# Shaping a nanobody against poplar Peroxiredoxin-2

A phenylalanine on a loop, just ahead of a helix, is the landmark of this site on Peroxiredoxin-2, a peroxide-reducing enzyme from Populus trichocarpa. The binder is a nanobody with three binding loops, CDR1 to CDR3.

Target sequence: MAPIAVGDVLPDGKLAYFDEQDQLQEVSVHSLVAGKKVILFGVPGAFTPTCSLKHVPGFIEKAGELKSKGVTEILCISVNDPFVMKAWAKSYPENKHVKFLADGSATYTHALGLELNLQEKGLGTRSRRFALLVDDLKVKAANIEGGGEFTVSSADDILKDL

Starting nanobody: QVQLVESGGGMVQPGGSLRLSCAASGFISRFYMMSWVRRAPGKGPEWVSDIDNLFDQAYYADSVKGRFTISRDNAKNTLYLQMNSLKPEDTALYYCVKTGFIYGKRVESWGQGTQVTVSS

All structures and outcomes here are computed predictions, and none has been tested at the bench. Numbering runs sequentially along each chain and follows no antibody scheme. Each variant is made from the template, the best design so far, and residues belong to the binder unless marked as the target's.

## Variant 1

Problem: What follows from F to V at position 31, M to V at 33, D to Y at 50 and R to W at 106? F31 touches target L123, M33 target P49, L53 and K54, and R106 target L53. D50 forms a salt bridge with target K54.

Solution: The variant scores level with the template, which stays. Y50 hydrogen-bonds to target T50 and W106 covers target P49, S52 and L53, but the salt bridge disappears and the binder shifts. Gains and losses may cancel.

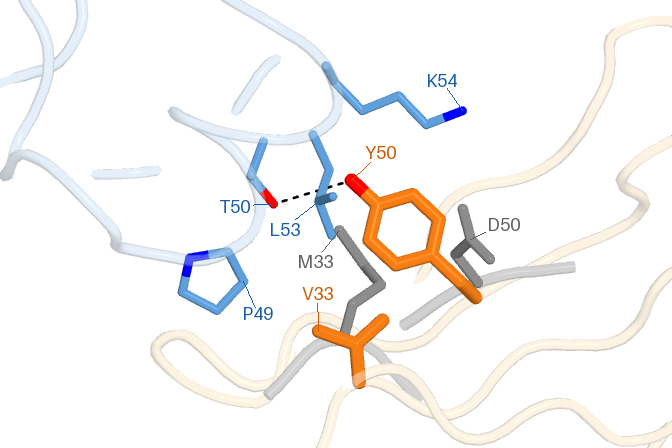
M to V at position 33 and D to Y at 50, with old side chains gray, new ones orange, and target P49, T50, L53 and K54 blue. Throughout, dashed lines are the polar contacts of just the one model drawn; some don't hold up in repeat predictions, and the text doesn't count them.

## Variant 2

Problem: How does the design fare with F to L at position 31, Q to Y at 57, I to R at 102 and K to E at 105? F31 meets target L123, Q57 hydrogen-bonds to the backbone of target F150, and the other two make no lasting contact.

Solution: It comes out behind in the prediction. Y57 lies against target E149 and T151 without the hydrogen bond, and L31 loses touch with the target. Either loss, or the altered charges, could be responsible.

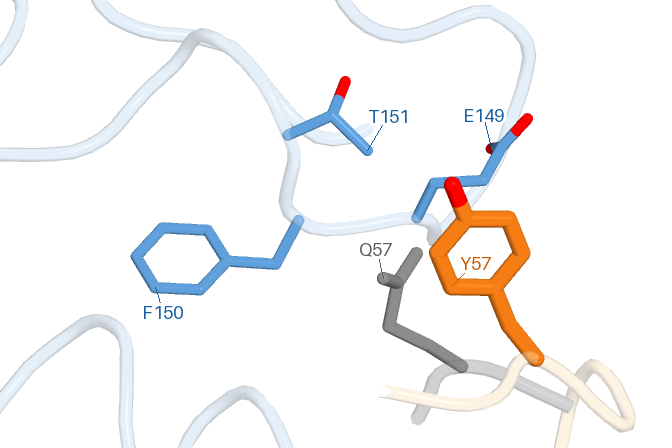
Q to Y at position 57, beside target E149, F150 and T151.

## Variant 3

Problem: Q57, in CDR2, bonds to the backbone of target F150. What does Q to A at position 57 do alone?

Solution: The substitution is predicted to be harmless, though it is not kept. A57 only grazes target E149, which suggests that the glutamine's hydrogen bond is dispensable.

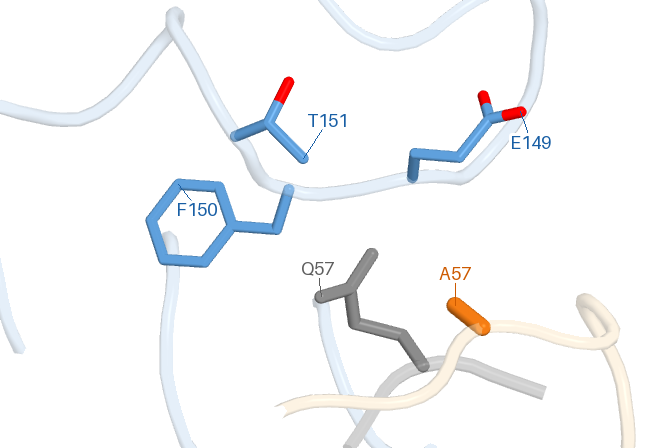
Q to A at position 57, with target E149, F150 and T151.

## Variant 4

Problem: M33 rests on target P49, L53 and K54, while Q57 reaches target F150. What about M to T at position 33 with Q to Y at 57?

Solution: The pair scores below the template. Y57 again meets target E149 and T151, while T33 hardly reaches target P49 and L53. Threonine may be too short to cover this helix, although its effect is not isolated.

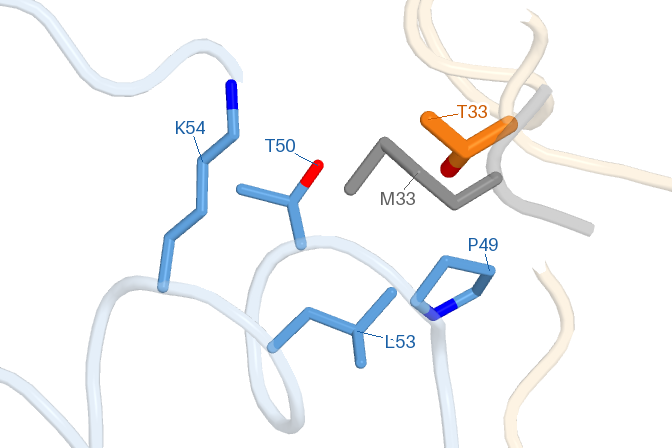
M to T at position 33, facing target P49, T50, L53 and K54.

## Variant 5

Problem: How does Q to S at position 57 fare, with a small hydroxyl replacing the amide that bonds to target F150?

Solution: It comes out ahead in the prediction and becomes the template. S57 sits against target E149, and nearby F55 gains contacts with target T48, T50 and C51. A small polar residue may let CDR2 settle closer, though size alone cannot explain it, since alanine brings no gain.

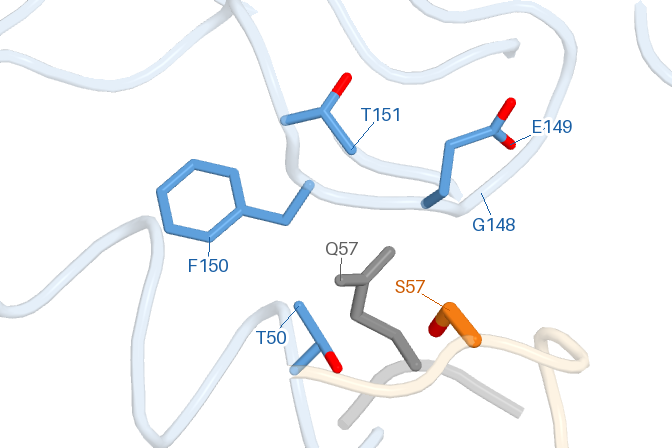
Q to S at position 57, among target T50, G148, E149 and F150.

## Variant 6

Problem: What comes of F to R at position 31, D to T at 56, S to H at 57 and Y to Q at 59? In this template F31 brushes target P49, D56 pairs with target K121, and S57 touches target E149. Y59 engages target T50, K54 and F150.

Solution: The prediction hardly moves, and the template stands. R31 and T56 make no lasting contact, but H57 still meets target E149, and Q59 holds target K54 and F150. Those preserved contacts may be enough.

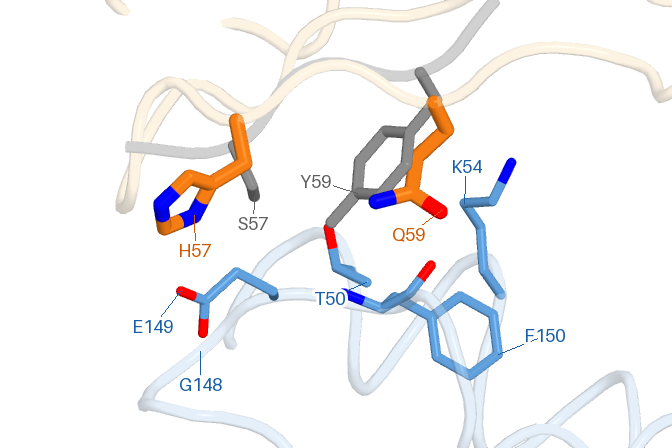
Y to Q at position 59 and S to H at 57, with target T50, K54, E149 and F150.

## Variant 7

Problem: Y32 grazes target P49, D50 pairs with target K54, F101 lies against target F47, S52, S91 and Y92, and G104 skims target S91. What happens with Y to F at position 32, D to Q at 50, F to Q at 101 and G to Y at 104?

Solution: The variant scores far below the template. Q101 hydrogen-bonds to target S52, W88 and S91, Q50 bonds to target K54, and Y104 touches target K90 and S91. The new bonds plausibly fail to repay the loss of an aromatic ring and a salt bridge, since polar groups must shed water to form them. No single substitution can be blamed.

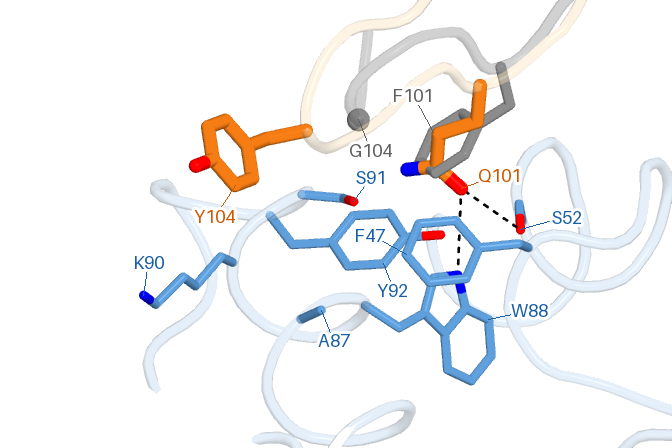
F to Q at position 101 and G to Y at 104, near target F47, S52, W88, K90 and S91.

## Variant 8

Problem: In CDR3, G104 skims target S91 and R106 leans on target L53. What is the effect of G to F at position 104 with R to L at 106?

Solution: The pair is expected to help slightly and is carried forward. F104 reaches target A87 and K90, its backbone bonding to target S91, while L106 keeps the contact with target L53. Added nonpolar contact is a likely reason.

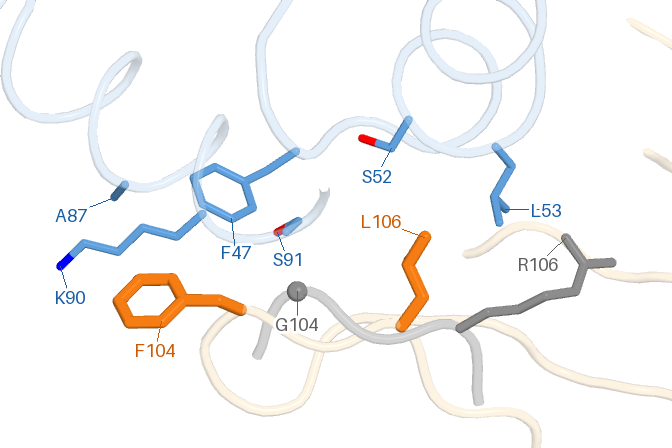
G to F at position 104 and R to L at 106, with target L53, A87, K90 and S91.

## Variant 9

Problem: S57 now lightly touches target G148, E149 and F150. What does S to Y at position 57 do?

Solution: It scores about the same and is not adopted. Y57 lies along target E149 and T151, so there seems to be room for a ring. This hints that the other substitutions caused the setbacks in variants 2 and 4, though the template differs.

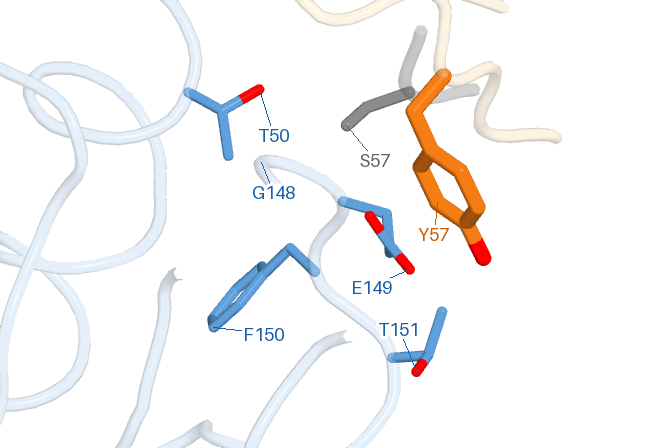
S to Y at position 57, beside target G148, E149, F150 and T151.

## Variant 10

Problem: What if R to I at position 30 accompanies S to Y at 57? R30 has no stable partner, and S57 skims target G148 to F150.

Solution: The prediction is a tie, leaving the template in place. I30 brushes target K121, Y57 meets target E149 and T151, and D56 loses its salt bridge to target K121. These shifts appear minor or offsetting.

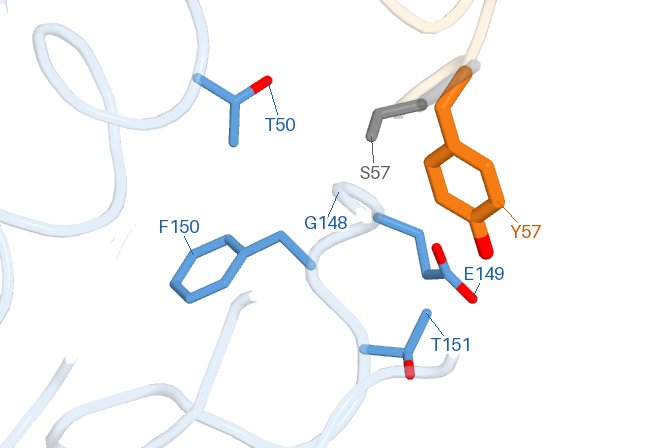
S to Y at position 57, shown with target T50, E149 and T151.

## Variant 11

Problem: F55 nestles among target P44, L118 and G148. How does F to W at position 55 compare?

Solution: Tryptophan is predicted to be harmless, and the template keeps F55. W55 retains those partners and adds target T48 and L123, while L54 loses target K121 and L123. The larger ring may simply take over surface from its neighbour.

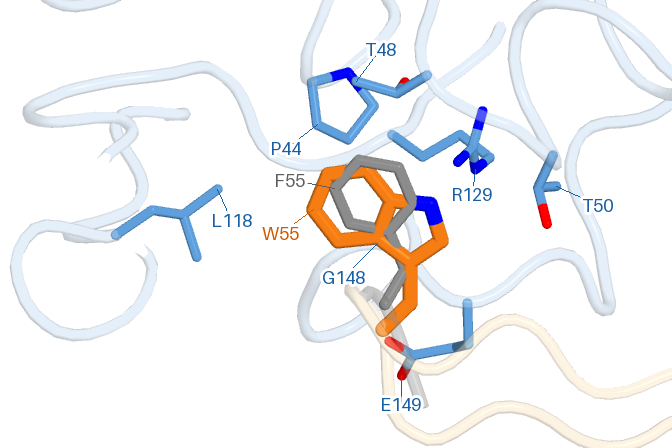
F to W at position 55, among target P44, T48, L118 and G148.

## Variant 12

Problem: What results from R to I at position 30, S to E at 57, T to I at 99 and F to G at 104? R30 is unengaged, S57 skims target G148 to F150, T99 touches target L53, and F104 contacts target A87, K90 and S91.

Solution: Together they are expected to hurt. G104 keeps only the backbone bond to target S91, I99 scarcely reaches target L53, and L106 lets go of it. Lost packing may be the cause, and E57 also brings a like charge near target E149.

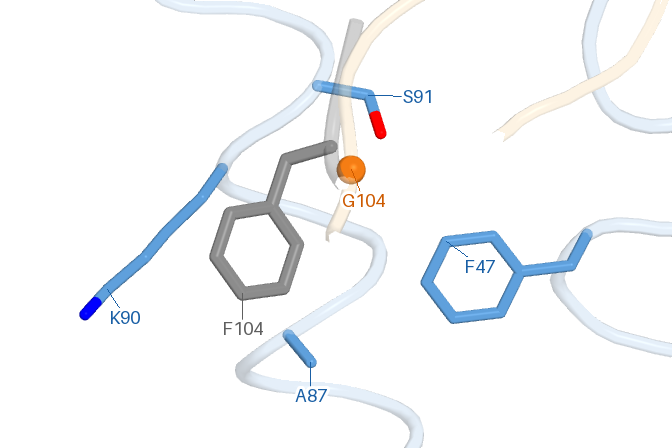
F to G at position 104, with target F47, A87, K90 and S91.

## Variant 13

Problem: The ring of F104 rests on target A87 and K90. What does F to G at position 104 do by itself?

Solution: It probably comes out behind in the prediction, so F104 stays. The backbone bond to target S91 survives while the ring's contacts vanish, tentatively suggesting that the side chain itself contributes.

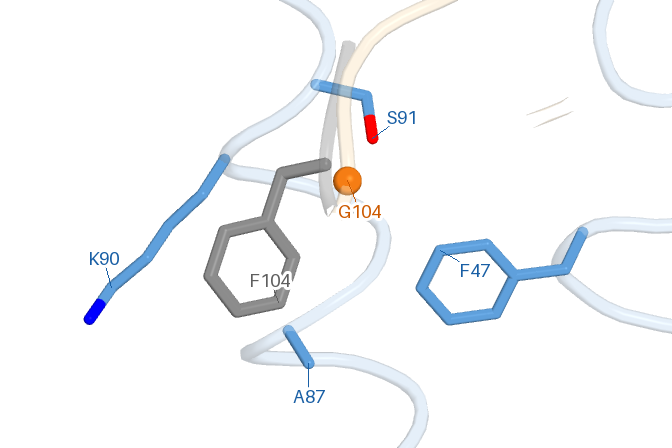
F to G at position 104, opposite target A87, K90 and S91.

## Variant 14

Problem: R30 and I102 make no lasting contact, Y32 grazes target P49, and Y103 grazes target F47. What follows from R to I at position 30, Y to D at 32, I to E at 102 and Y to G at 103?

Solution: The variant scores far above the template and replaces it. I30 brushes target P49 and K121, D32 brushes target P49, and E102 and G103 have no stable partners. Elsewhere F31 regains target L123 and Y59 bonds to target F150, but other contacts are lost. The contacts do not explain so large a gain; loop shape or added negative charge might.

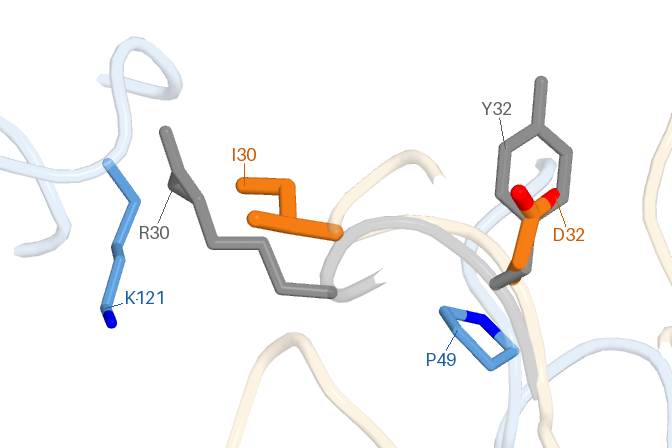
R to I at position 30 and Y to D at 32, near target P49 and K121.

## Variant 15

Problem: F31 touches target L123, and F55 sits among target P44, L118 and G148. How do F to Y at position 31 and F to N at 55 fare?

Solution: The combination is predicted to be harmful. Y31 keeps its partner and adds target T48, whereas N55 offers only a hydrogen bond to the backbone of target G148. Uncovering the nonpolar patch is the likelier cause.

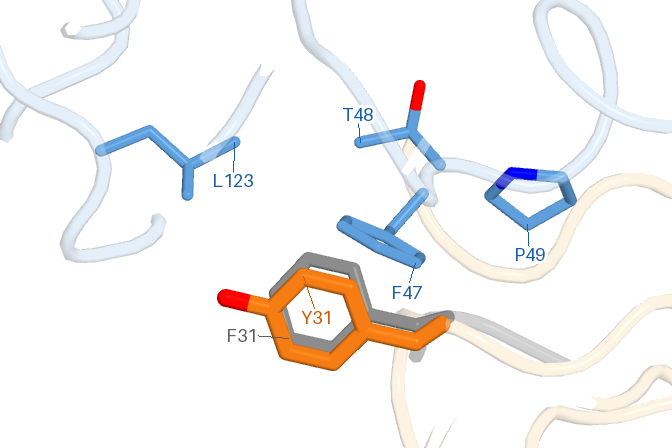
F to Y at position 31, with target F47, T48, P49 and L123.

## Variant 16

Problem: What about D to Y at position 32, S to I at 57, F to G at 104 and L to K at 106? D32 skims target P49, S57 skims target E149, F104 now rests on target F47 and A87, and L106 meets target L53.

Solution: This set scores below the template. Y32 and K106 keep the same partners, and I57 presses on target T50 and E149, but G104 has only a backbone bond to target S91. Losing the ring may matter again, as might undoing D32.

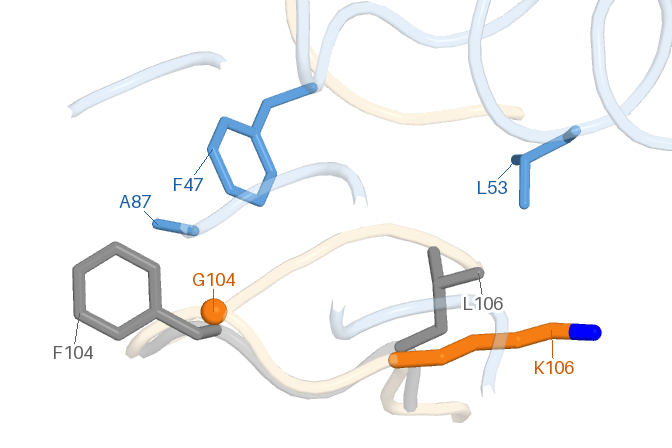
F to G at position 104 and L to K at 106, beside target F47, L53 and A87.

## Variant 17

Problem: D52 touches target P49 and hydrogen-bonds to both the backbone and side chain of target T50, while S57 grazes target E149. What happens with D to Q at position 52 and S to A at 57?

Solution: The variant falls far behind in the prediction. Q52 still bonds to the side chain of target T50 but loses its backbone, and A57 makes no lasting contact. Because alanine is tolerated in variant 3, suspicion falls on position 52, where a short carboxylate seems well suited to the start of the target helix.

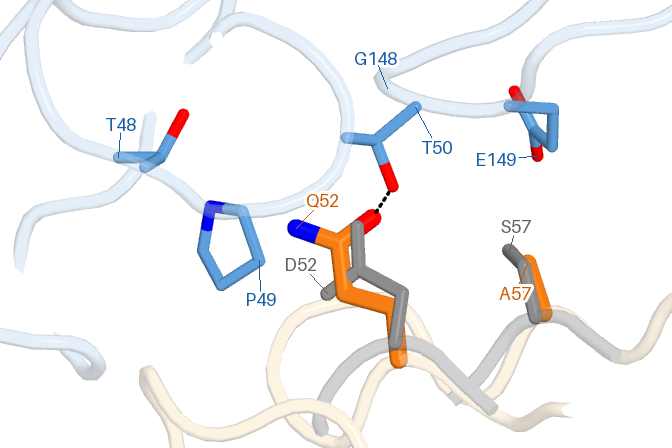
D to Q at position 52 and S to A at 57, with target P49, T50 and E149.

## Variant 18

Problem: S57 makes only light contact with target E149. What does S to H at position 57 change?

Solution: The two designs score alike, and serine stays. H57 sits more fully against target E149, but extra contact here apparently adds little.

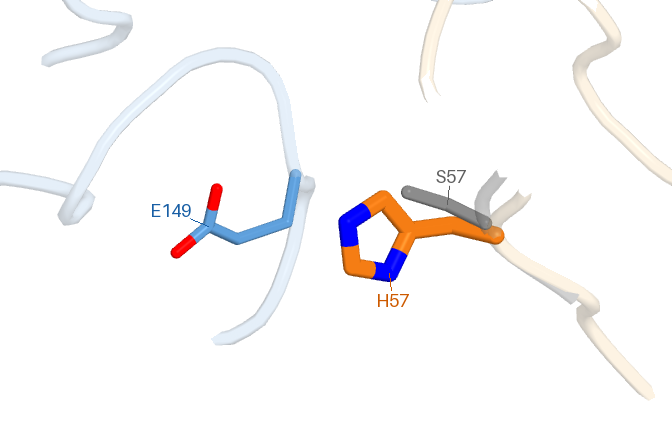
S to H at position 57, next to target E149.

## What this target wants from a binder

The best design is variant 14, which scores far above the start and has a confidently predicted interface. It carries S57 from variant 5, F104 and L106 from variant 8, and its own I30, D32, E102 and G103.

Final nanobody: QVQLVESGGGMVQPGGSLRLSCAASGFISIFDMMSWVRRAPGKGPEWVSDIDNLFDSAYYADSVKGRFTISRDNAKNTLYLQMNSLKPEDTALYYCVKTGFEGFKLVESWGQGTQVTVSS

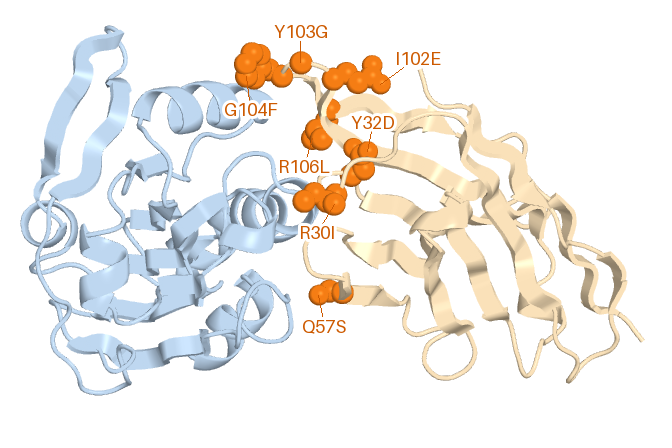
The final complex, with the target pale blue, the binder pale orange and side chains that differ from the start as orange spheres.

The predictions favor a precise polar centre flanked by nonpolar packing. At the centre, the short acidic D52 bonds to target T50, D50 pairs with target K54, and Y59 reaches target K54 and F150. Around it, they favor an aromatic residue at position 55 against target P44 and L118, F101 against target F47, S52 and S91, and probably a ring at 104 beside target A87. M33, T99 and L106 cover target L53, while F31 and L54 cover target L123.

Position 57 accepts several sizes, with serine preferred to the original glutamine. The substitutions at 30, 32, 102 and 103 are favored as a group, despite making little contact.

The predictions disfavor designs that swap the rings at 55 or 101 for amides, put glutamine at 52, shorten M33 to threonine or return 104 to glycine. Most of those warnings come from combined substitutions, so they remain inferences, but they suggest that a new hydrogen bond is a poor trade for aromatic packing on this surface.